# Refining a nanobody against a SUKH-1 protein

The target, an SMI1/KNR4 family (SUKH-1) protein from Chishuiella changwenlii: MNILQDLEEEFGFVYPEIYKQLYHHKMLDWGETSLNWIGKTFPKLQENPPFLLYSYDFELINPKDILESIKELKTDAENGEIKLDYKYIPFGKTAGGDLYVFQIDLEINNDIPIVFLPHDEDSAEILAKNLQDFTFRQLLESLTEIDEYSTFYNQDEKQLKANLIAQLKTHESYLKPHWIGILKEIYSKDIFKYSYDLPNGSKEEGEGLLTFNELDSLLEKEIGFNNLNESYQFRP

The starting nanobody: QVQLVESGGGLVQAGGSLRLSCAASGSISRARILGWYRQAPGKQRELVAAIKRSGKTNYADSVKGRFTLSRDNAKNTVYLQMNSLKPEDTAVYYCNVIKQGDYWGQGTQVTVSS

In silico complex, binder last:
């Protein structure tokens, strides 16, 4: 019995095919989340990274834990803390408790949008029209500010590059072919400093493999759609 | 898509303190930068304090050691604690959020009398 099929039957929806493929290929398993995950489990994952292991502020919700996350959302909705009109199926979270969800009720032409639900704010944000686009977005966003305290970087640029290359290899079946070329080109660069404009005309510095301007241009060109980056009220 | 409302401004004597608040009505969790800017009459708007998504802060030299920027995610609010205020701090203070777009509040007046 497959956990995804059980969730589909209980909640009356169908997961996108790419998510089912990730499940069948063991990409949706970050292993046991325990007190010593960083010391015990994470090192075993590094050479063949599962889904989005090396990405900024993203933690996979293993399929076995999705039911509990859905129950928490339903309880919040029943208590009037979340509007009942929305149908969310979680698949990831931030360290702070925000959720990355499929928004089932917004499916259009087999695309189920990926939405960000802040735990402490009233507005949700639409991040991508589907999981494939979200995957590319998340890989790019993780490259705009890389410093010595980044969770996947830890002060060794050679190891960072090896980690990114390993992740691309495990993810390439889920990405458009030309996106693989884009990522390889970005990964070939040394980490560099860049500046970007603040509203008053002054400059702020970033350091990474991709500038915010390059990120914005790539997202518009490659994953743009009508609702990209739109916010809406999901709490009364 | 993000509306910002500043509060906490007013008239205060030199050496006094004020705490400015910026309440957001949209998501700021994925903001690249949250900040406070100020504009005195006849001057360009200038950065006062900013905080990056990483938690790193940046302060204008003129306010370092006197002003402290903080955020309270539970209230979806950004604060600017202003201590040891000087007449030169007199300005309209604006909250700013930078995401893919650039969002501003309407401003709150701070007047520091000598």
């Amino acid at each position: 019995m497959n956990i995804l099929q059980d969730l589909e039957e209980e909640f009356g929806f169908v997961y996108p095919e790419i998510y089912k493929q990730l499940y069948h290929h063991k990409m949706l398993d970050w292993g046991e989340t325990s007190l010593n995950w960083i010391g015990k489990t994470f090192p075993k994952l590094q050479e063949n990274p599962p889904f989005l292991l090396y990405s900024y502020d993203f933690e996979l919700i293993n399929p076995k834990d999705i039911l509990e996350s859905i129950k928490e959302l339903k309880t919040d909705a029943e208590n009037g803390e979340i509007k009942l009109d929305y149908k969310y199926i979680p698949f990831g979270k931030t360290a702070g408790g925000d959720l990355y969800v499929f928004q089932i009720d917004l499916e259009i032409n087999n695309d189920i949008p990926i939405v960000f639900l802040p735990h402490d704010e009233d507005s949700a944000e639409i991040l991508a029209k589907n999981l494939q686009d979200f995957t590319f977005r998340q890989l790019l966003e993780s490259l705009t500010e890389i410093d010595e305290y980044s969770t996947f970087y830890n002060q060794d640029e050679k190891q960072l590059k090896a980690n990114l290359i390993a992740q691309l290899k495990t993810h390439e079946s889920y990405l458009k072919p030309h996106w693989i070329g884009i990522l390889k080109e970005i990964y070939s660069k040394d980490i560099f400093k860049y500046s970007y404009d603040l509203p008053n005309g002054s400059k702020e510095e970033g350091e990474g493999l991709l500038t915010f301007n390059e990120l914005d241009s790539l997202l518009e060109k490659e994953i743009g759609f009508n609702n990209l980056n739109e916010s809406y009220q999901f709490r009364p | 898509q993000v509306q910002l409302v500043e509060s906490g401004g007013g008239l205060v004597q030199a050496g006094g303190s004020l705490r400015l608040s910026c309440a957001a009505s949209g998501s700021i969790s994925r903001a690249r930068i949250l900040g406070w800017y100020r504009q005195a009459p006849g001057k360009q708007r200038e950065l006062v304090a900013a905080i990056k998504r990483s938690g790193k802060t940046n302060y204008a030299d003129s306010v370092k050691g006197r002003f402290t920027l903080s955020r309270d995610n539970a209230k979806n609010t950004v604060y600017l604690q202003m201590n040891s205020l000087k007449p030169e701090d007199t300005a309209v203070y604006y909250c700013n959020v930078i995401k893919q777009g650039d969002y501003w509040g309407q401003g709150t007046q701070v007047t520091v009398s000598s």

The site is largely acidic, with hydrophobic patches. The binder's CDR1 loop reaches target Glu121, Phe116, Leu127, Glu141 and Asp216. CDR2 faces target Tyr56 and Glu204, while CDR3 and the framework gather around target Pro199.

All structures and binding changes here are computed, and none is confirmed by measurement. Numbering runs sequentially along each chain, without an antibody scheme. Mutations are always in the binder and carry forward only when a mutant beats the running best, initially the starting design.

## Arginine 32 to phenylalanine, glutamine 100 to arginine

Arg32 lies against target Phe212 and forms a salt bridge with Asp216, while Gln100 rests on target Asn229. If this pair is tested, it should come out far behind the running best. The mutant has no reliable pose. Phenylalanine cannot pair with aspartate, a possible cause, though either mutation could be responsible.

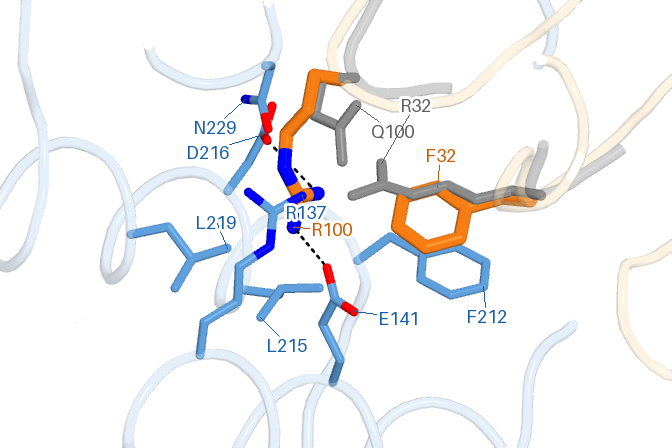
Arginine 32 to phenylalanine and glutamine 100 to arginine near target Phe212, Asp216 and Asn229, with old side chains gray, new ones orange and target residues blue. The close-ups each come from a single predicted structure, whose polar contacts are dashed; the text goes by what most predictions agree on, which may be fewer bonds.

## Arginine 32 to tyrosine, leucine 34 to methionine, glutamine 100 to leucine, aspartate 102 to glutamine

Besides Arg32 and Gln100, this changes Asp102, which touches target Pro199, and Leu34, which has no steady partner. Swapped into the running best, these mutations are predicted to impair binding. No dependable pose emerges. The missing charge at 32 is again a suspect.

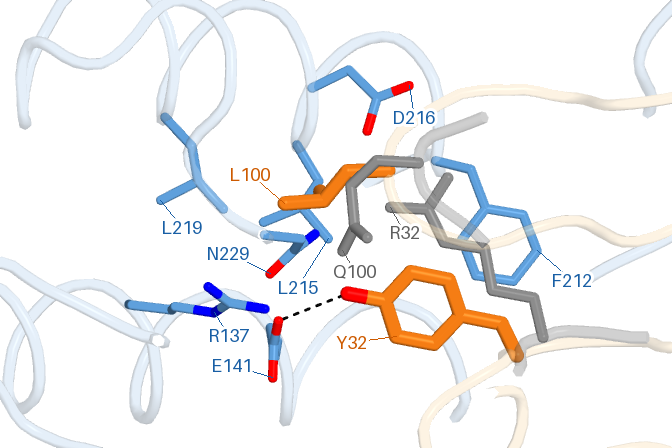
Arginine 32 to tyrosine and glutamine 100 to leucine near target Phe212, Asp216 and Asn229.

## Arginine 32 to glycine, lysine 52 to arginine, asparagine 58 to lysine, asparagine 96 to phenylalanine

Arg32 pairs with target Asp216, and Lys52 with target Glu145 and Glu204. Asn58 also hydrogen-bonds to that Glu204, while Asn96 grazes target Pro199. The variant shows much poorer predicted binding. Its placement is uncertain, perhaps because two polar networks are disturbed together.

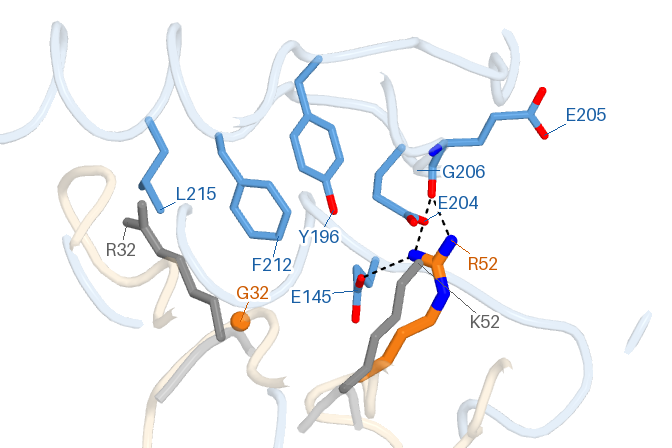
Lysine 52 to arginine and arginine 32 to glycine near target Glu145, Glu204 and Phe212.

## Isoleucine 28 to arginine, arginine 30 to glycine

Ile28's backbone bonds to target Glu121. Arg30 covers target Phe116 and Leu127 and pairs with Glu141, close to the like-charged Arg137. If tested, this mutant should fall well behind the running best. The model cannot place it confidently. Glycine may leave that surface bare and loosen CDR1.

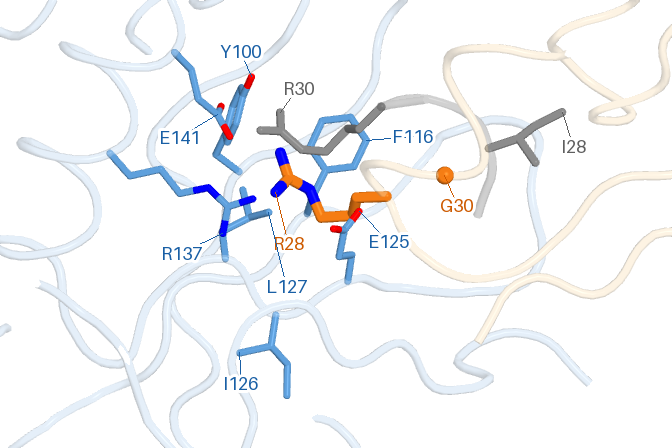
Isoleucine 28 to arginine and arginine 30 to glycine, overlaid on the earlier pose near target Phe116, Leu127 and Glu141.

## Serine 29 to arginine, arginine 30 to tyrosine

Ser29 makes only a backbone bond to target Glu121, while Arg30 sits between the target's attractive Glu141 and repulsive Arg137. Swapped in, the pair boosts predicted binding and becomes the running best.

Arg29 takes over the packing on target Phe116 and Leu127 and forms a salt bridge with Asp57. Tyr30 lies against target Tyr56, Leu127, Arg137 and Glu141 and hydrogen-bonds to Gln138. Moving the charge along the loop probably relieves repulsion while keeping the surface covered, although binder Lys52 loses its bridge to target Glu145.

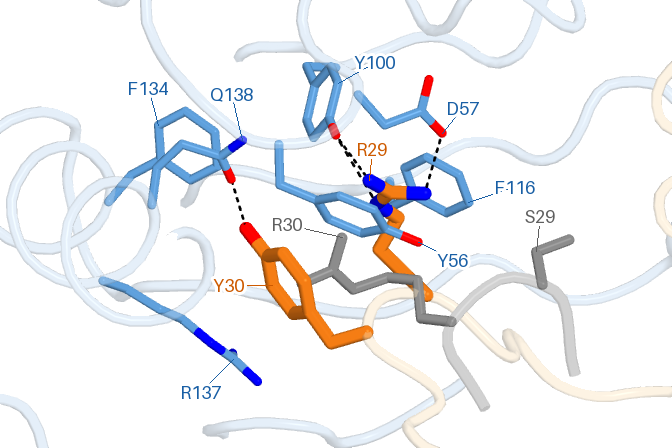
Arginine 30 to tyrosine and serine 29 to arginine near target Asp57, Phe116, Arg137 and Gln138.

## Serine 27 to phenylalanine, tyrosine 30 to glutamate

Ser27 now hydrogen-bonds to target Glu125, and Tyr30 spans the patch around target Glu141. This variant shows far poorer computed binding. It finds no convincing pose. Glutamate may be repelled by target Glu141, or phenylalanine may crowd the loop.

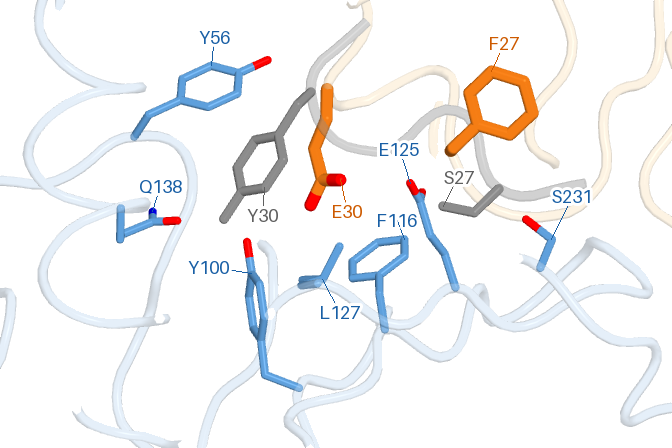
Tyrosine 30 to glutamate and serine 27 to phenylalanine, overlaid on the earlier pose near target Glu125, Leu127 and Gln138.

## Isoleucine 33 to valine, asparagine 96 to methionine

Ile33 contacts target Leu198 and Glu204, and Asn96 only brushes target Pro199. If tested, this pair should come out ahead of the running best, so both mutations carry forward.

Val33 settles against target Tyr196, while Met96 has no steady contact. In the framework, Tyr37 gains a hydrogen bond to the backbone of target Pro199, Arg45 a backbone bond to target Asn200, and Leu47 a contact with target Ser202. The pair may let this face seat more closely.

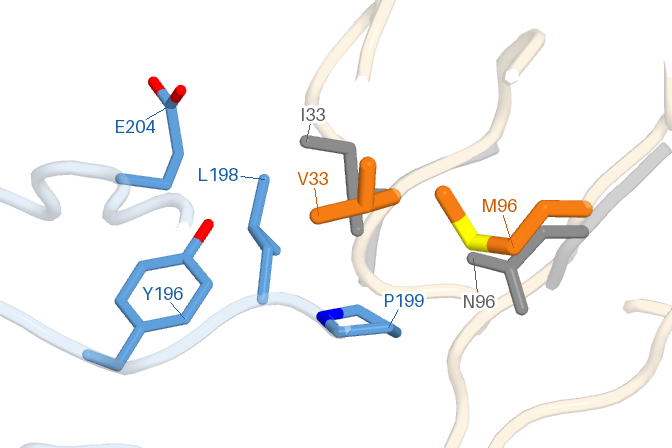
Isoleucine 33 to valine and asparagine 96 to methionine near target Tyr196, Leu198 and Pro199.

## Glycine 26 to histidine, tyrosine 30 to phenylalanine, lysine 52 to asparagine, arginine 53 to leucine

Gly26 skims target Glu121, and Tyr30 bonds to target Gln138. Lys52 and Arg53 pair with target Glu204 and Glu141, respectively. Swapped in, these changes are expected to impair binding severely. No trustworthy pose remains. Removing two positive charges facing acidic residues may contribute, but no mutation is isolated.

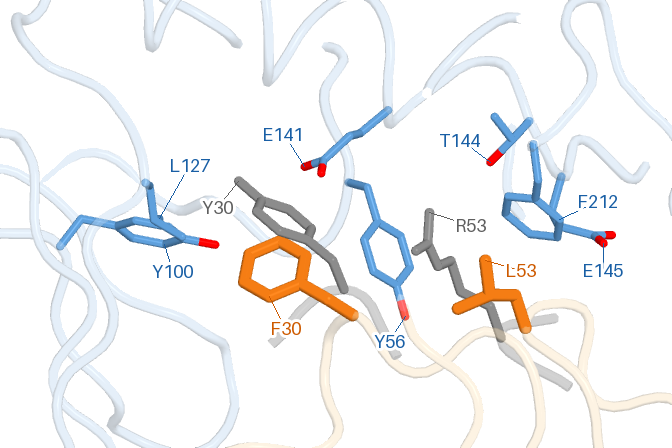
Tyrosine 30 to phenylalanine and arginine 53 to leucine near target Tyr56, Leu127 and Glu141.

## Isoleucine 28 to lysine, arginine 53 to valine

Ile28 now lacks a steady partner. Arg53 touches target Tyr56 and bonds to Glu141 and Thr144. The variant shows poorer predicted binding.

Lys28 makes just a backbone bond to target Glu121, and Val53 keeps only the target Tyr56 contact. Binder Lys52 regains target Glu145, but Arg29 loses target Asp57. With its charge unpaired, the new lysine apparently does little to offset the losses.

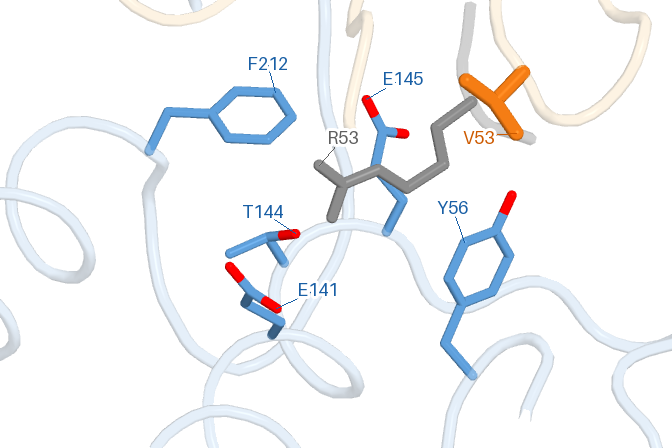
Arginine 53 to valine near target Tyr56, Glu141 and Thr144.

## Serine 27 to glycine, isoleucine 28 to lysine, arginine 53 to valine, isoleucine 98 to leucine

The previous pair returns with changes to Ser27, which bonds to target Glu125, and Ile98, which rests on target Pro199. If tested, this mutant should finish ahead of the running best, which it therefore replaces.

Lys28 now forms salt bridges with target Asp98 and Asp120 and lies along Phe116 and Glu121. Gly27 makes little contact, Val53 stays on target Tyr56, Leu98 meets target Tyr196, and Met96 reaches target Pro199. Glycine's flexibility may let the lysine turn toward the aspartates, though Leu98 could share the credit. The same mutations can thus fare differently in different company.

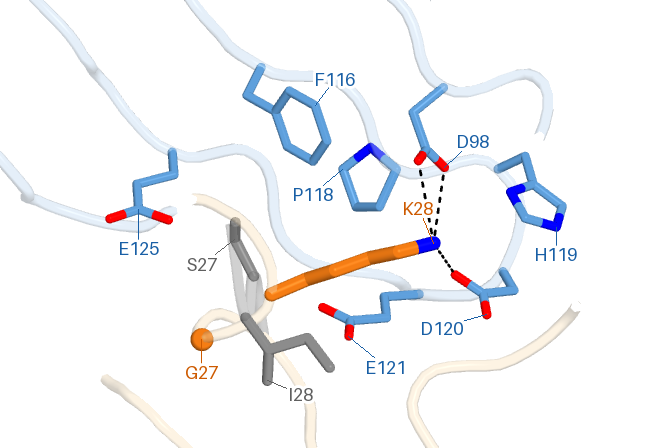
Isoleucine 28 to lysine and serine 27 to glycine near target Asp98, Phe116, Asp120 and Glu121.

## Arginine 29 to leucine, valine 53 to tyrosine

Arg29 pairs with target Asp57 and lies over Tyr100, Phe116 and Leu127. Val53 touches target Tyr56. Swapped in, the pair leaves predicted binding about the same and is not kept.

Leu29 covers target Tyr56, Phe116 and Leu127, while Tyr53 hardly engages. Binder Tyr30 gains contact with target Tyr56. Hydrophobic packing may be compensating for the lost salt bridge.

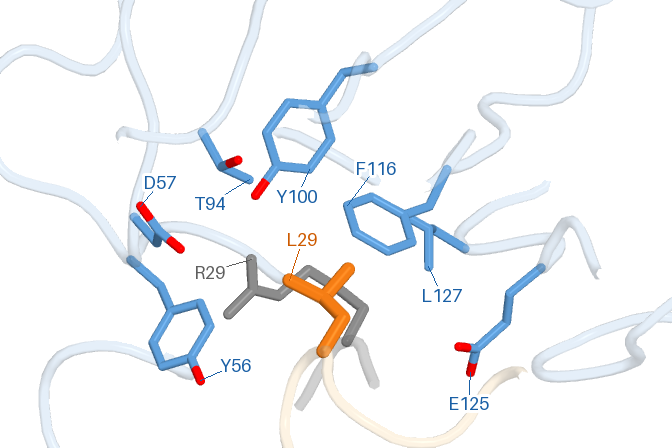
Arginine 29 to leucine near target Tyr56, Asp57, Phe116 and Leu127.

## Glycine 26 to isoleucine, aspartate 102 to leucine

Gly26's backbone now bonds to target Glu121 and Ser231, and Asp102 touches target Pro199. This variant shows much poorer modelled binding. Its pose is unresolved. A branched side chain may obstruct the close backbone approach at 26, though Leu102 could also matter.

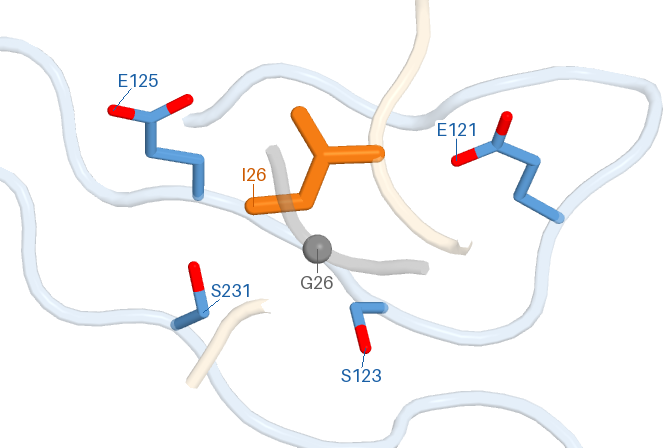
Glycine 26 to isoleucine near target Glu121, Ser123 and Ser231.

## Glycine 26 to proline, tyrosine 30 to leucine, methionine 96 to phenylalanine, aspartate 102 to glutamate

Gly26 bonds to target Glu121 and Ser231, and Tyr30 to target Gln138. Met96 and Asp102 both contact target Pro199. If tested, this combination should trail the running best.

Phe96 and Glu102 keep that contact, and Leu30 touches target Tyr56 and Glu141. Pro26 loses the backbone bonds, and Lys28 loses its salt bridges. Proline is rigid and has no amide hydrogen, so it may displace this stretch of CDR1.

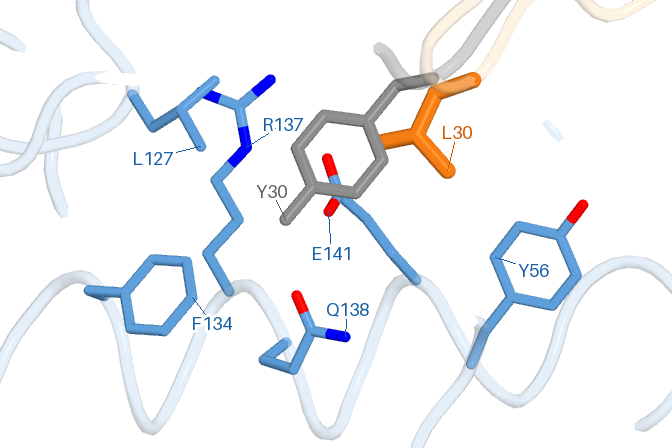
Tyrosine 30 to leucine near target Tyr56, Leu127 and Glu141.

## Tyrosine 30 to asparagine, serine 54 to asparagine

Tyr30 lies on target Leu127, Arg137 and Glu141 and bonds to Gln138, while Ser54 grazes target Asp147. Swapped in, these mutations are not expected to alter binding appreciably, so the running best stands.

Asn30 hydrogen-bonds to target Glu141, and Asn54 stays peripheral. Binder Arg29 leaves target Asp57 for Gln138 and Glu141, near Arg137, seemingly filling in for the missing ring.

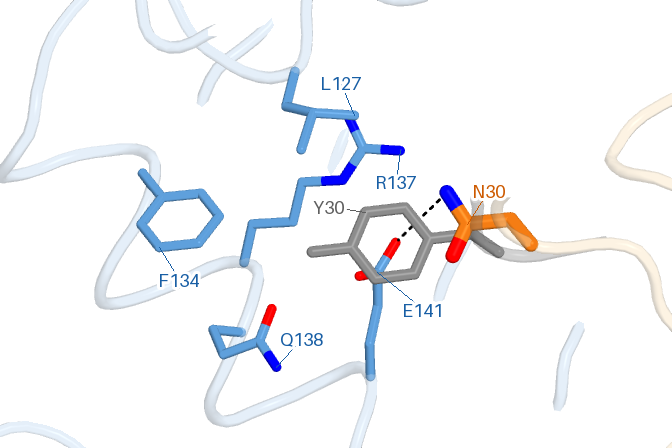
Tyrosine 30 to asparagine near target Arg137, Gln138 and Glu141.

## Glycine 26 to lysine, arginine 29 to serine, tyrosine 30 to phenylalanine, arginine 32 to serine

These CDR1 residues bond to target Glu121, Asp57, Gln138 and Asp216, respectively. The variant shows far poorer predicted binding. No clear pose survives, plausibly because so much of the loop's grip changes at once.

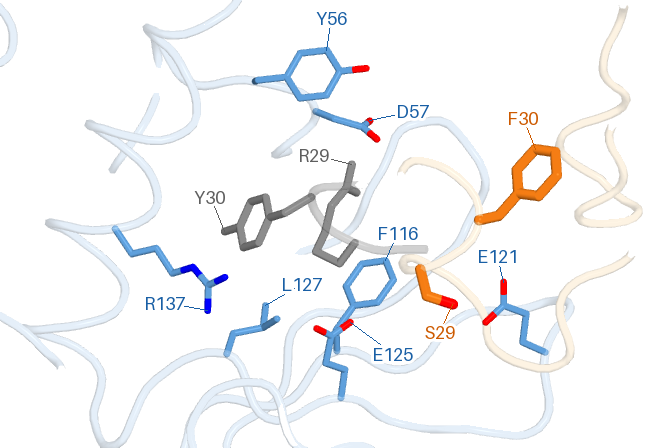
Arginine 29 to serine and tyrosine 30 to phenylalanine, overlaid on the earlier pose near target Asp57, Phe116 and Leu127.

## The overall best design

The best design carries Gly27, Lys28, Arg29, Tyr30, Val33, Val53, Met96 and Leu98. It is predicted to bind far better than the start, with a confidently modelled interface.

Its sequence: QVQLVESGGGLVQAGGSLRLSCAASGGKRYARVLGWYRQAPGKQRELVAAIKVSGKTNYADSVKGRFTLSRDNAKNTVYLQMNSLKPEDTAVYYCMVLKQGDYWGQGTQVTVSS

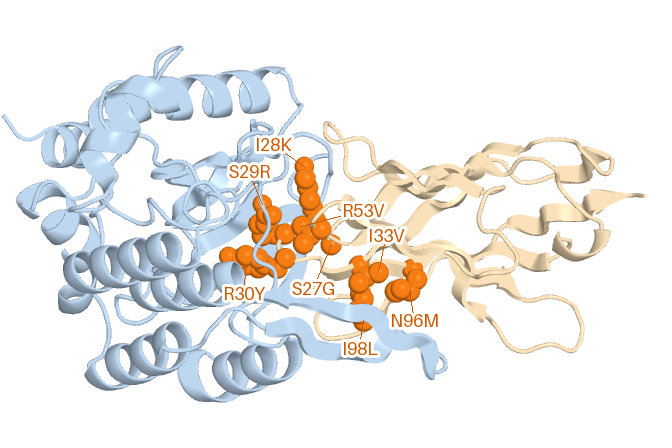
The final complex, with the target pale blue, the binder pale orange and side chains that differ from the start as orange spheres.

## What this target wants

The predictions favor a CDR1 that brings long, positive side chains to the target's aspartates: Lys28 to Asp98 and Asp120, Arg29 to Asp57, and Arg32 to Asp216. Lys28 finds its partners in a mutant that also has Gly27. Position 29 seems to need enough bulk to cover target Phe116 and Leu127, which leucine also supplies. Position 30 suits a neutral hydrogen-bonding residue, tyrosine or asparagine.

Elsewhere, the predictions favor Lys52 facing target Glu145 and Glu204, and aliphatic side chains at 33, 96 and 98 against the target's Tyr196 to Pro199 stretch.

They argue against replacing Gly26, Arg32 or Lys52, and against glycine or glutamate at 30. All such mutants fare worse in the models, though each carries other mutations, so these cautions remain inferences.